The target was a DUF4019 domain-containing protein from an unclassified Massilia, and the sequence used may be one domain of it. Its site combined an exposed strand edge with a neighbouring, largely nonpolar helical surface.

Target sequence: MKKMIATALAACVLVANPAFAQDSKALAAAHGSAQRWLKLVDKEDYSGAWDASASDVRANTPKMAWNMLLSATHLPLGQLRVRKLKSTALDAGGKRVSFEFDSEFEKDNKVLEKVTTVLDKDGAWRVTGYSVSAD

Starting minibinder, 79 residues: SKRLIRKLIRSIRRAIRNLRKFLRTGRKDARLRVKVVNDVGPDGDPEARFVFDFKVTQDEAPIVIDLFEMAVAALEAAL

Computed backbone of the complex, before any changes:
């Protein structure tokens, strides 16, 4: 039953072209980009996070404003303790991946973070959106 | 785009007003939300670019107000 389904899926992958391989590669690249971006935020390197962001963020959000907004958001949270990935969503166009995390910080242990990445103009996956909802 | 910048300025200014009111109340915490949406997302629908939804204490509110004021100044300079 499941063994025959797995064999059929392997055959379907070969026939259907490498769409599954392309999606897996995109998801891995997007995830790595989101993780590197979040590490910068966790170190309070908001300027570095801005530099690593997508071109539309850099064109439309001045670095100083970005720094101040992230500082204001993370001041009530304190330092990160735990971040658990809870969902990954690839958009139908294959150019946008969203990640949702259940996160715990020193001052608030029920924080929902959402990071959205896009395939940027230069072919690199970069963060274009960030949401934090603290309890 | 300047339209997104103006929307963000309005959202931040509303948050500042709410925090100033909160400081006069003596309550321990205030909840506030700063939200910026794109006019159209990749799929044609409005989509939030940034949502900041968090609690602020009486001690934290003056610092957050200062940071928001600096953010508004930087955004206004980009118009």
């Amino acid at each position: 039953m499941k063994k025959m389904i797995a064999t059929a899926l392997a055959a379907c992958v070969l026939v259907a072209n490498p769409a599954f391989a392309q999606d897996s590669k995109a998801l891995a690249a997007a995830h790595g980009s989101a993780q590197r971006w979040l590490k910068l935020v966790d170190k309070e390197d908001y300027s570095g996070a801005w530099d690593a962001s997508a071109s539309d963020v850099r064109a439309n959000t001045p670095k100083m404003a970005w720094n101040m907004l992230l500082s204001a958001t993370h001041l009530p949270l304190g330092q990160l303790r735990v971040r658990k990935l809870k969902s990954t969503a690839l958009d139908a166009g294959g150019k946008r991946v969203s990640f949702e995390f259940d996160s715990e910080f020193e001052k608030d242990n029920k924080v929902l973070e959402k990071v959205t990445t896009v395939l940027d103009k230069d072919g690199a996956w970069r963060v274009t959106g960030y949401s934090v909802s603290a309890d | 785009s300047k339209r997104l910048i103006r929307k963000l300025i309005r959202s931040i200014r509303r948050a500042i007003r709410n925090l100033r009111k909160f400081l006069r109340t003596g309550r321990k915490d205030a909840r506030l939300r700063v939200k910026v949406v794109n006019d159209v997302g990749p799929d044609g629908d409005p989509e939030a670019r940034f949502v900041f939804d968090f609690k602020v204490t009486q001690d934290e509110a003056p610092i957050v107000i200062d940071l928001f004021e600096m953010a508004v100044a930087a955004l206004e300079a980009a118009l």

All structures here were modelled, and every effect on binding was predicted rather than measured.

The binder's second strand paired with target Y130, V132 and A134, while its second helix lay along target M64 to P76. Below, target residues are labelled as such, and all others belong to the binder. Each variant was compared with the parent sequence, meaning the best design up to that point.

The first variant changed V to I at position 51, F to Y at position 52 and E to R at position 60. V51 had paired with target V132, F52 had nestled among target L70, T73, Y130 and V132, and E60 had formed a salt bridge with target K107. Predicted binding was greatly reduced. I51 gained backbone pairing, but Y52 lost target V132 and R60 put a positive charge beside target K107. Repulsion plausibly contributed.

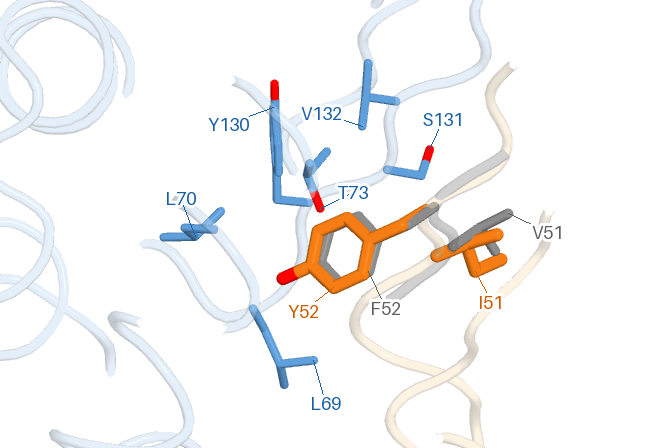
F to Y at position 52 and V to I at position 51 near target L70, T73, Y130 and V132, with old side chains gray, new ones orange and target residues blue. In every panel, a dashed line is a polar contact in that particular model; the text counts only contacts that most of the models share.

Next came E to I at loop position 47 and K to F at strand position 55. E47 had formed a salt bridge with target R96, and K55 had rested against target D135. The pair was predicted to be tolerated but was not kept. I47 only grazed the target and F55 met target A134, suggesting that the original contacts were dispensable or compensated.

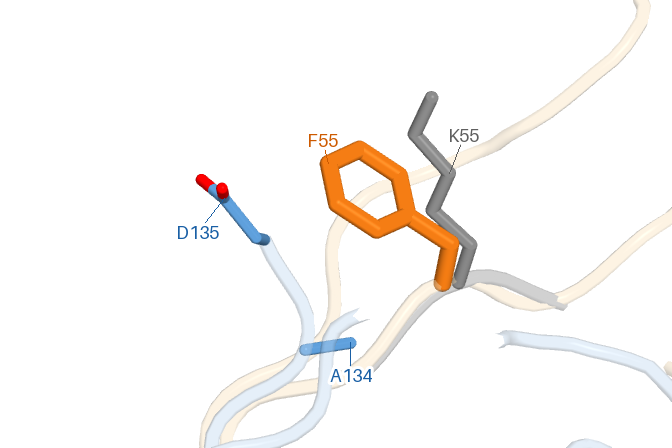
K to F at position 55, beside target A134 and D135.

In the second helix, L to F at position 67 accompanied F to H at position 68. L67 had touched target S71 and A72, and F68 target L69 and A72. The predicted effect was strongly negative. The binder could not be placed reliably, so its contacts were unknown; polar histidine may have suited this nonpolar patch poorly.

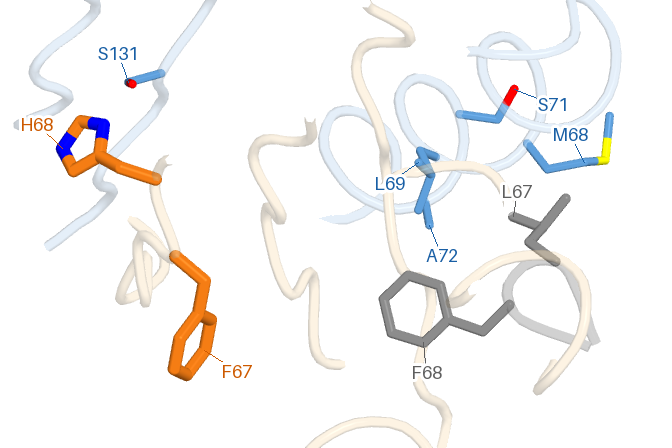
L to F at position 67 and F to H at position 68, superimposed on the parent's pose near target L69, S71 and A72.

Another variant made D to M at position 53 and L to M at position 75. D53 had paired with target V132 and A134, and L75 had touched target P62 and A65. Predicted binding was essentially unchanged, and the parent sequence stayed. Both methionines preserved these contacts, probably because strand pairing uses backbone atoms and methionine resembles leucine.

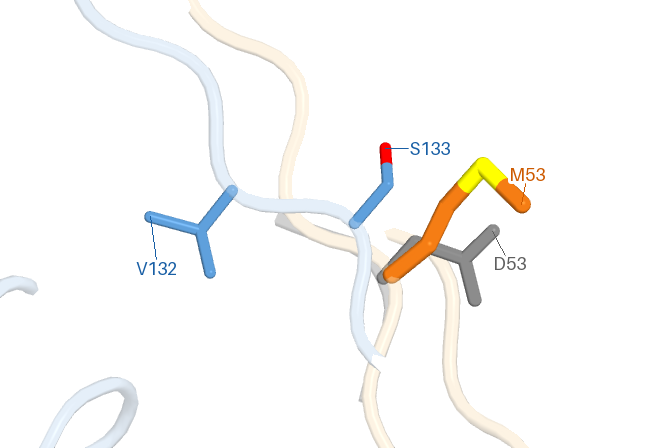
D to M at position 53, alongside target V132 and S133.

R to Y at position 49 was then combined with E to R at position 60. The old residues had formed salt bridges with target D56 and K107, respectively. This variant was inferior by the score. Y49 lost both the bridge and backbone pairing with target Y130, while R60 again faced a like charge. Either could have been responsible.

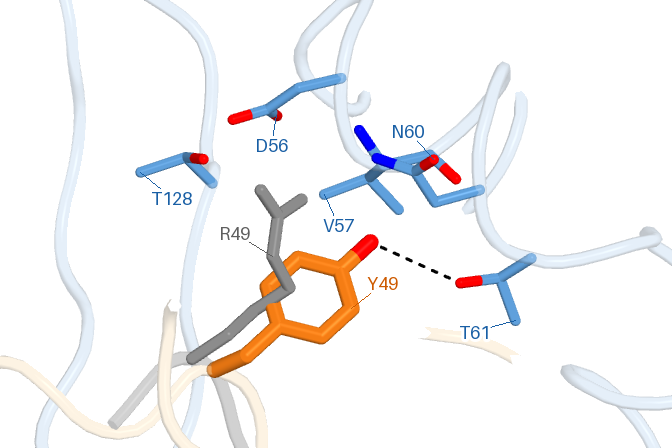
R to Y at position 49, near target D56, V57 and T128.

I to K at position 5, in the first helix, came with F to Y at position 68. I5 had brushed target N60, and F68 had covered target L69 and A72. Predicted binding was improved, and both replacements entered the parent sequence. K5 stayed peripheral, Y68 retained the ring's contacts, and F54 gained target A72. Subtly better seating may have helped, though neither replacement was isolated.

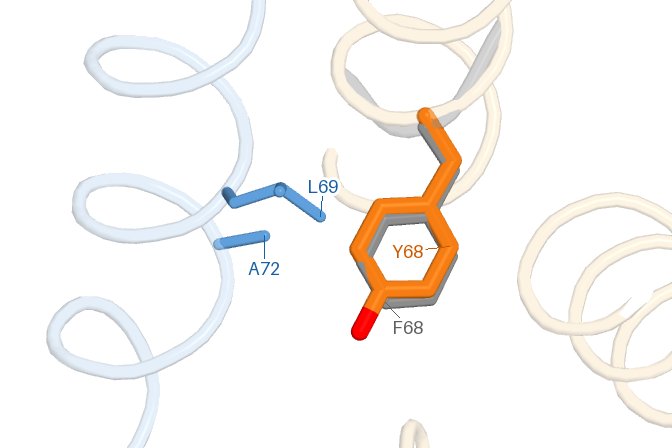
F to Y at position 68, against target L69 and A72.

On this background, F to E at position 50 joined L to F at position 67. F50 had touched target V57 and W66, and L67 target M68, S71 and A72. The predicted effect was neutral, and neither was retained. E50 hydrogen-bonded to the backbone of target Y130, perhaps offsetting lost packing. F67 kept leucine's partners, which implicated H68 in the earlier loss.

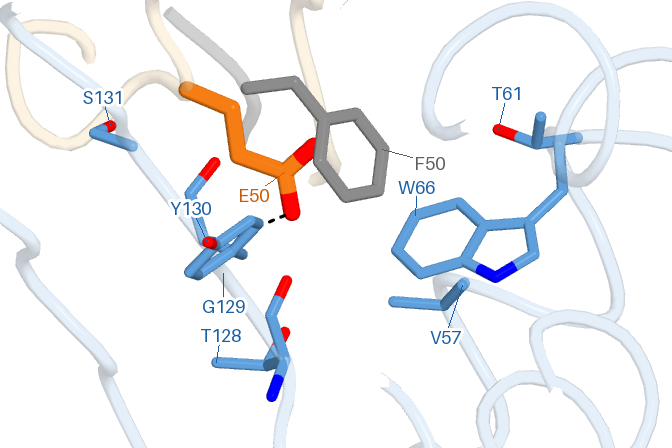
F to E at position 50, among target V57, W66 and Y130.

E to L at position 47 was paired with L to V at position 67. In this parent E47 had no persistent partner, while L67 spanned target M68, S71 and A72. The combination was predicted to be damaging. L47 made only glancing contact, V67 reached just target M68, and E60 lost its salt bridge. Valine was probably too short to span the patch.

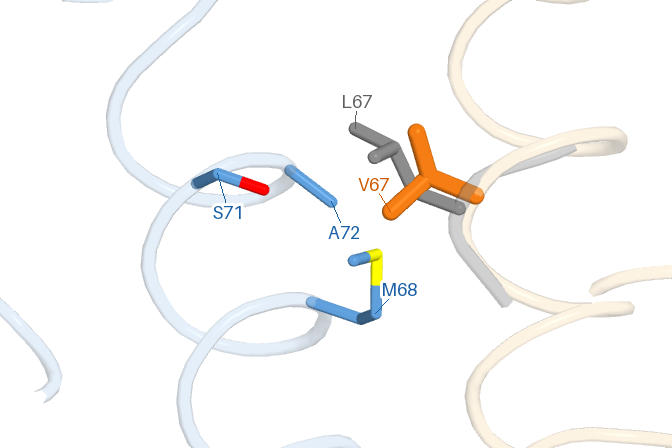
L to V at position 67, facing target M68, S71 and A72.

The next replacements were F to L at position 52, D to H at position 53 and A to G at position 71. F52 had reached both target helix and strand, D53 had paired with that strand, and A71 had touched target A65. Predicted binding was sharply reduced. H53 maintained pairing, but L52 kept only target T73 and G71 scarcely made contact. Lost packing and glycine's weak helix preference were possible causes.

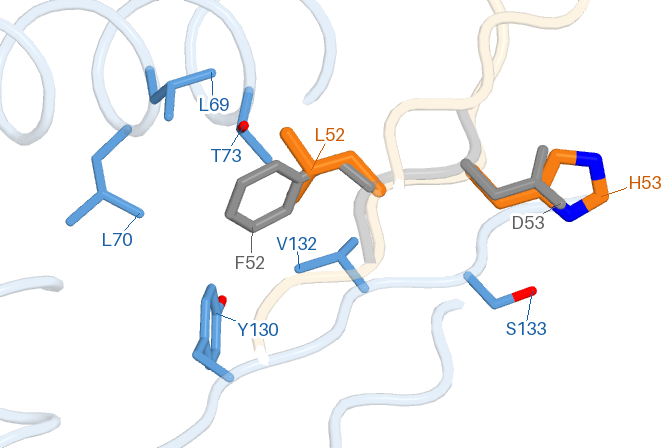
F to L at position 52 and D to H at position 53, near target T73, Y130, V132 and S133.

A to L at position 48, Y to L at position 68 and A to M at position 71 followed. A48 had lacked a stable contact, Y68 had touched target L69 and A72, and A71 target A65. The predicted effect was negative. L48 reached target V57 and M71 added target M68 and L69, but both L68 and I12 lost target L69. Methionine may have displaced its neighbours without making up for the missing ring.

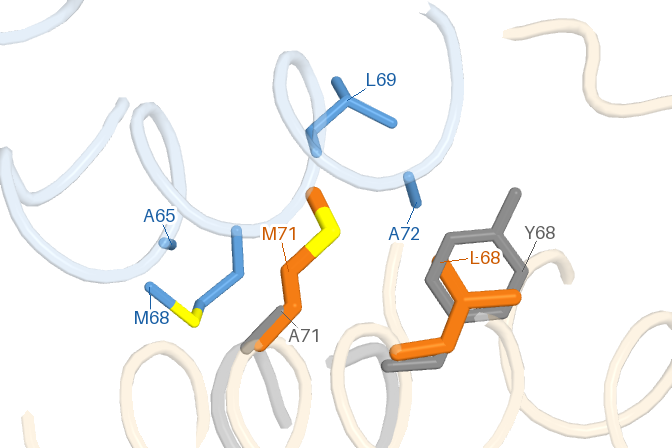
A to M at position 71 and Y to L at position 68, along target A65, M68, L69 and A72.

Another variant carried K to R at position 5, F to W at position 52 and A to H at position 74. K5 had skimmed target A59 and N60, F52 had touched target L70, T73, Y130 and V132, and A74 target M64 and A65. It scored as inferior. R5 and H74 gained contacts, while W52 hydrogen-bonded to the backbone of target Y130 but left target L70 and V132. The larger ring perhaps fitted poorly.

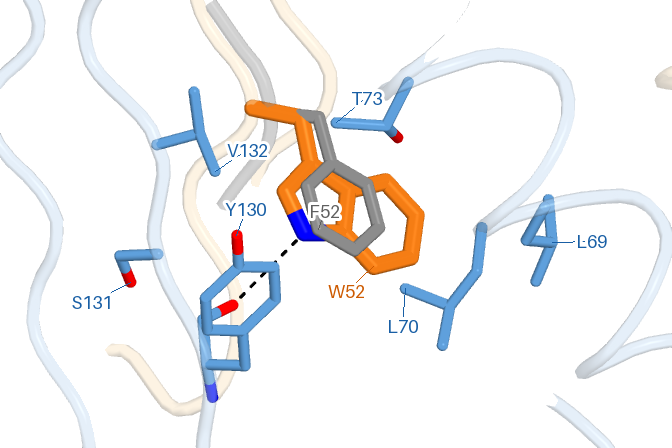
F to W at position 52, amid target L69, L70, T73 and Y130.

A to F at position 48 was tried with F to Y at position 52. A48 had no regular partner, whereas F52 lay between the target's helix and strand. Predicted binding was reduced. F48 hardly reached target G129, and Y52 retained only target T73. Tyrosine had now accompanied two losses, suggesting that its hydroxyl was awkward to accommodate.

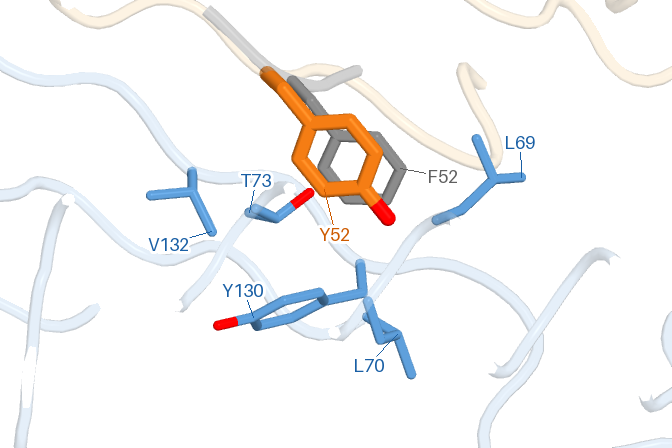
F to Y at position 52, with target L70, T73, Y130 and V132.

Within the second strand, R to K at position 49 accompanied F to Y at position 54. R49 had paired with target Y130, and F54 had touched target A72, T73 and P76. These were predicted to be tolerated, and the parent sequence stood. Y54 kept the same partners. K49 bonded to target D56 and T128 but approached positively charged target R96, so attraction and repulsion may have cancelled.

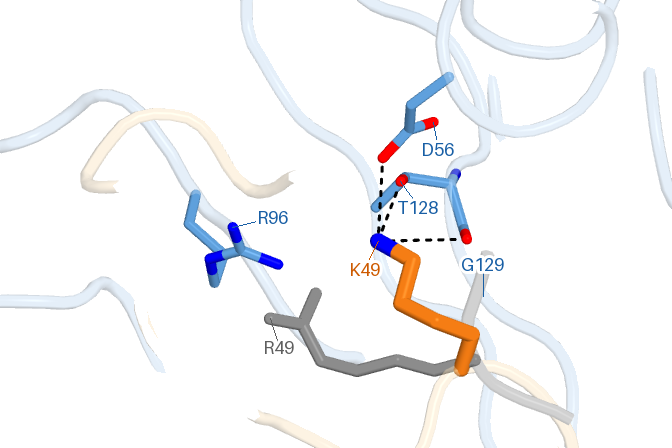
R to K at position 49, near target D56, R96 and T128.

P to D at position 42, A to K at position 48 and V to I at position 72 altered residues without lasting target contacts. Predicted binding was about unchanged, and none was adopted. D42 merely brushed target R96 and the others stayed clear, which likely explained the indifference.

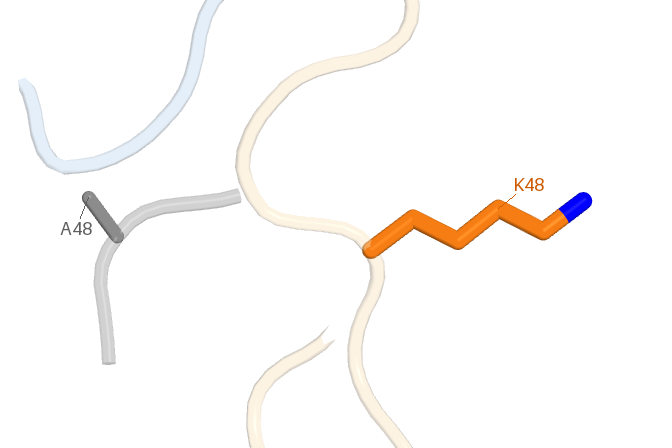
A to K at position 48, with the old binder overlaid on the new pose and no target residue close enough to draw.

D to G at position 29 and A to G at position 30 were combined with P to D at position 42. None of these loop residues had consistently touched the target. The set was predicted to be advantageous and joined the parent sequence. The new residues also lacked steady contacts, but R31 formed a salt bridge with target D108, and K5 engaged target A59 and P62. Flexible glycines may have let R31 reorient, although they were not tested alone.

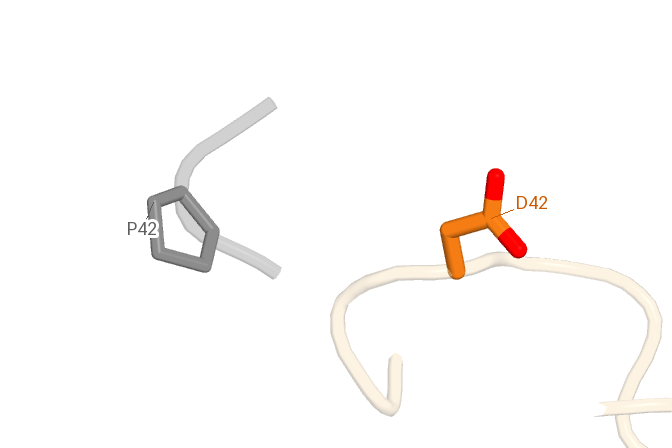
P to D at position 42, with the old binder superimposed on the new pose and no target residue within drawing range.

M to S at position 70 came with A to Q at position 71. M70 had touched target M68, and A71 target A65, M68 and L69. The predicted effect was negative. Those contacts persisted and Q71 added a hydrogen bond, but I12 lost target L69 and L67 lost target M68. As with methionine, a longer side chain at 71 may have disturbed nearby packing.

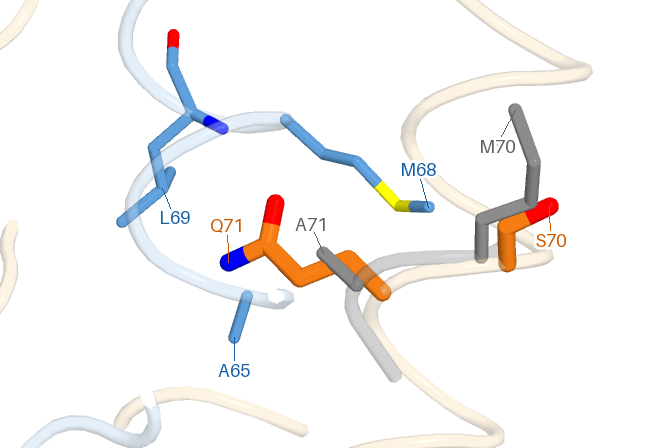
A to Q at position 71 and M to S at position 70, opposite target A65, M68 and L69.

S to H at position 1 was joined by F to D at position 52. The backbone of S1 had bonded to target N60, and F52 had touched target L69, L70, T73 and Y130. Predicted binding was roughly unchanged, so the parent sequence was kept. H1 preserved the backbone bond, and D52 hydrogen-bonded to target T73. That bond may have compensated, but the contacts did not fully explain why losing the ring cost so little.

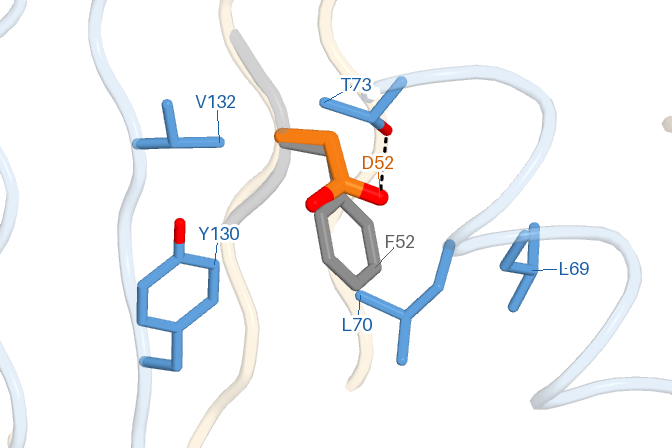
F to D at position 52, near target L69, L70, T73 and Y130.

The best design was far superior to the start by the score, with a confidently predicted interface. It carried I to K at position 5, D to G at position 29, A to G at position 30, P to D at position 42 and F to Y at position 68.

Final sequence: SKRLKRKLIRSIRRAIRNLRKFLRTGRKGGRLRVKVVNDVGDDGDPEARFVFDFKVTQDEAPIVIDLYEMAVAALEAAL

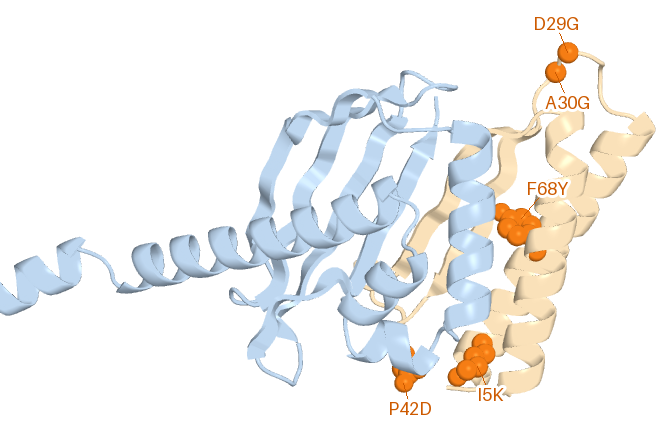
The whole final complex, with the target pale blue, the binder pale orange and side chains differing from the start as orange spheres.

Overall, the predictions favored a binder whose positions 49 to 53 paired with the target's strand edge while a helix covered the nonpolar surface around target L69. That helix fared best with acidic E60 near target K107, leucine or phenylalanine at 67, tyrosine at 68 and a small alanine at 71. On the strand, position 49 suited a basic residue and 54 either phenylalanine or tyrosine. Phenylalanines at 50 and 52 packed broadly, although hydrogen-bonding acidic residues were tolerated at each. Lysine at 5 and a glycine loop before R31 were favored as parts of combinations.

The predictions argued against arginine at 60, tyrosine at 49, valine at 67, histidine or leucine at 68, tyrosine, tryptophan or leucine at 52, and glycine or long side chains at 71. Each warning remained an inference, because every variant contained more than one replacement.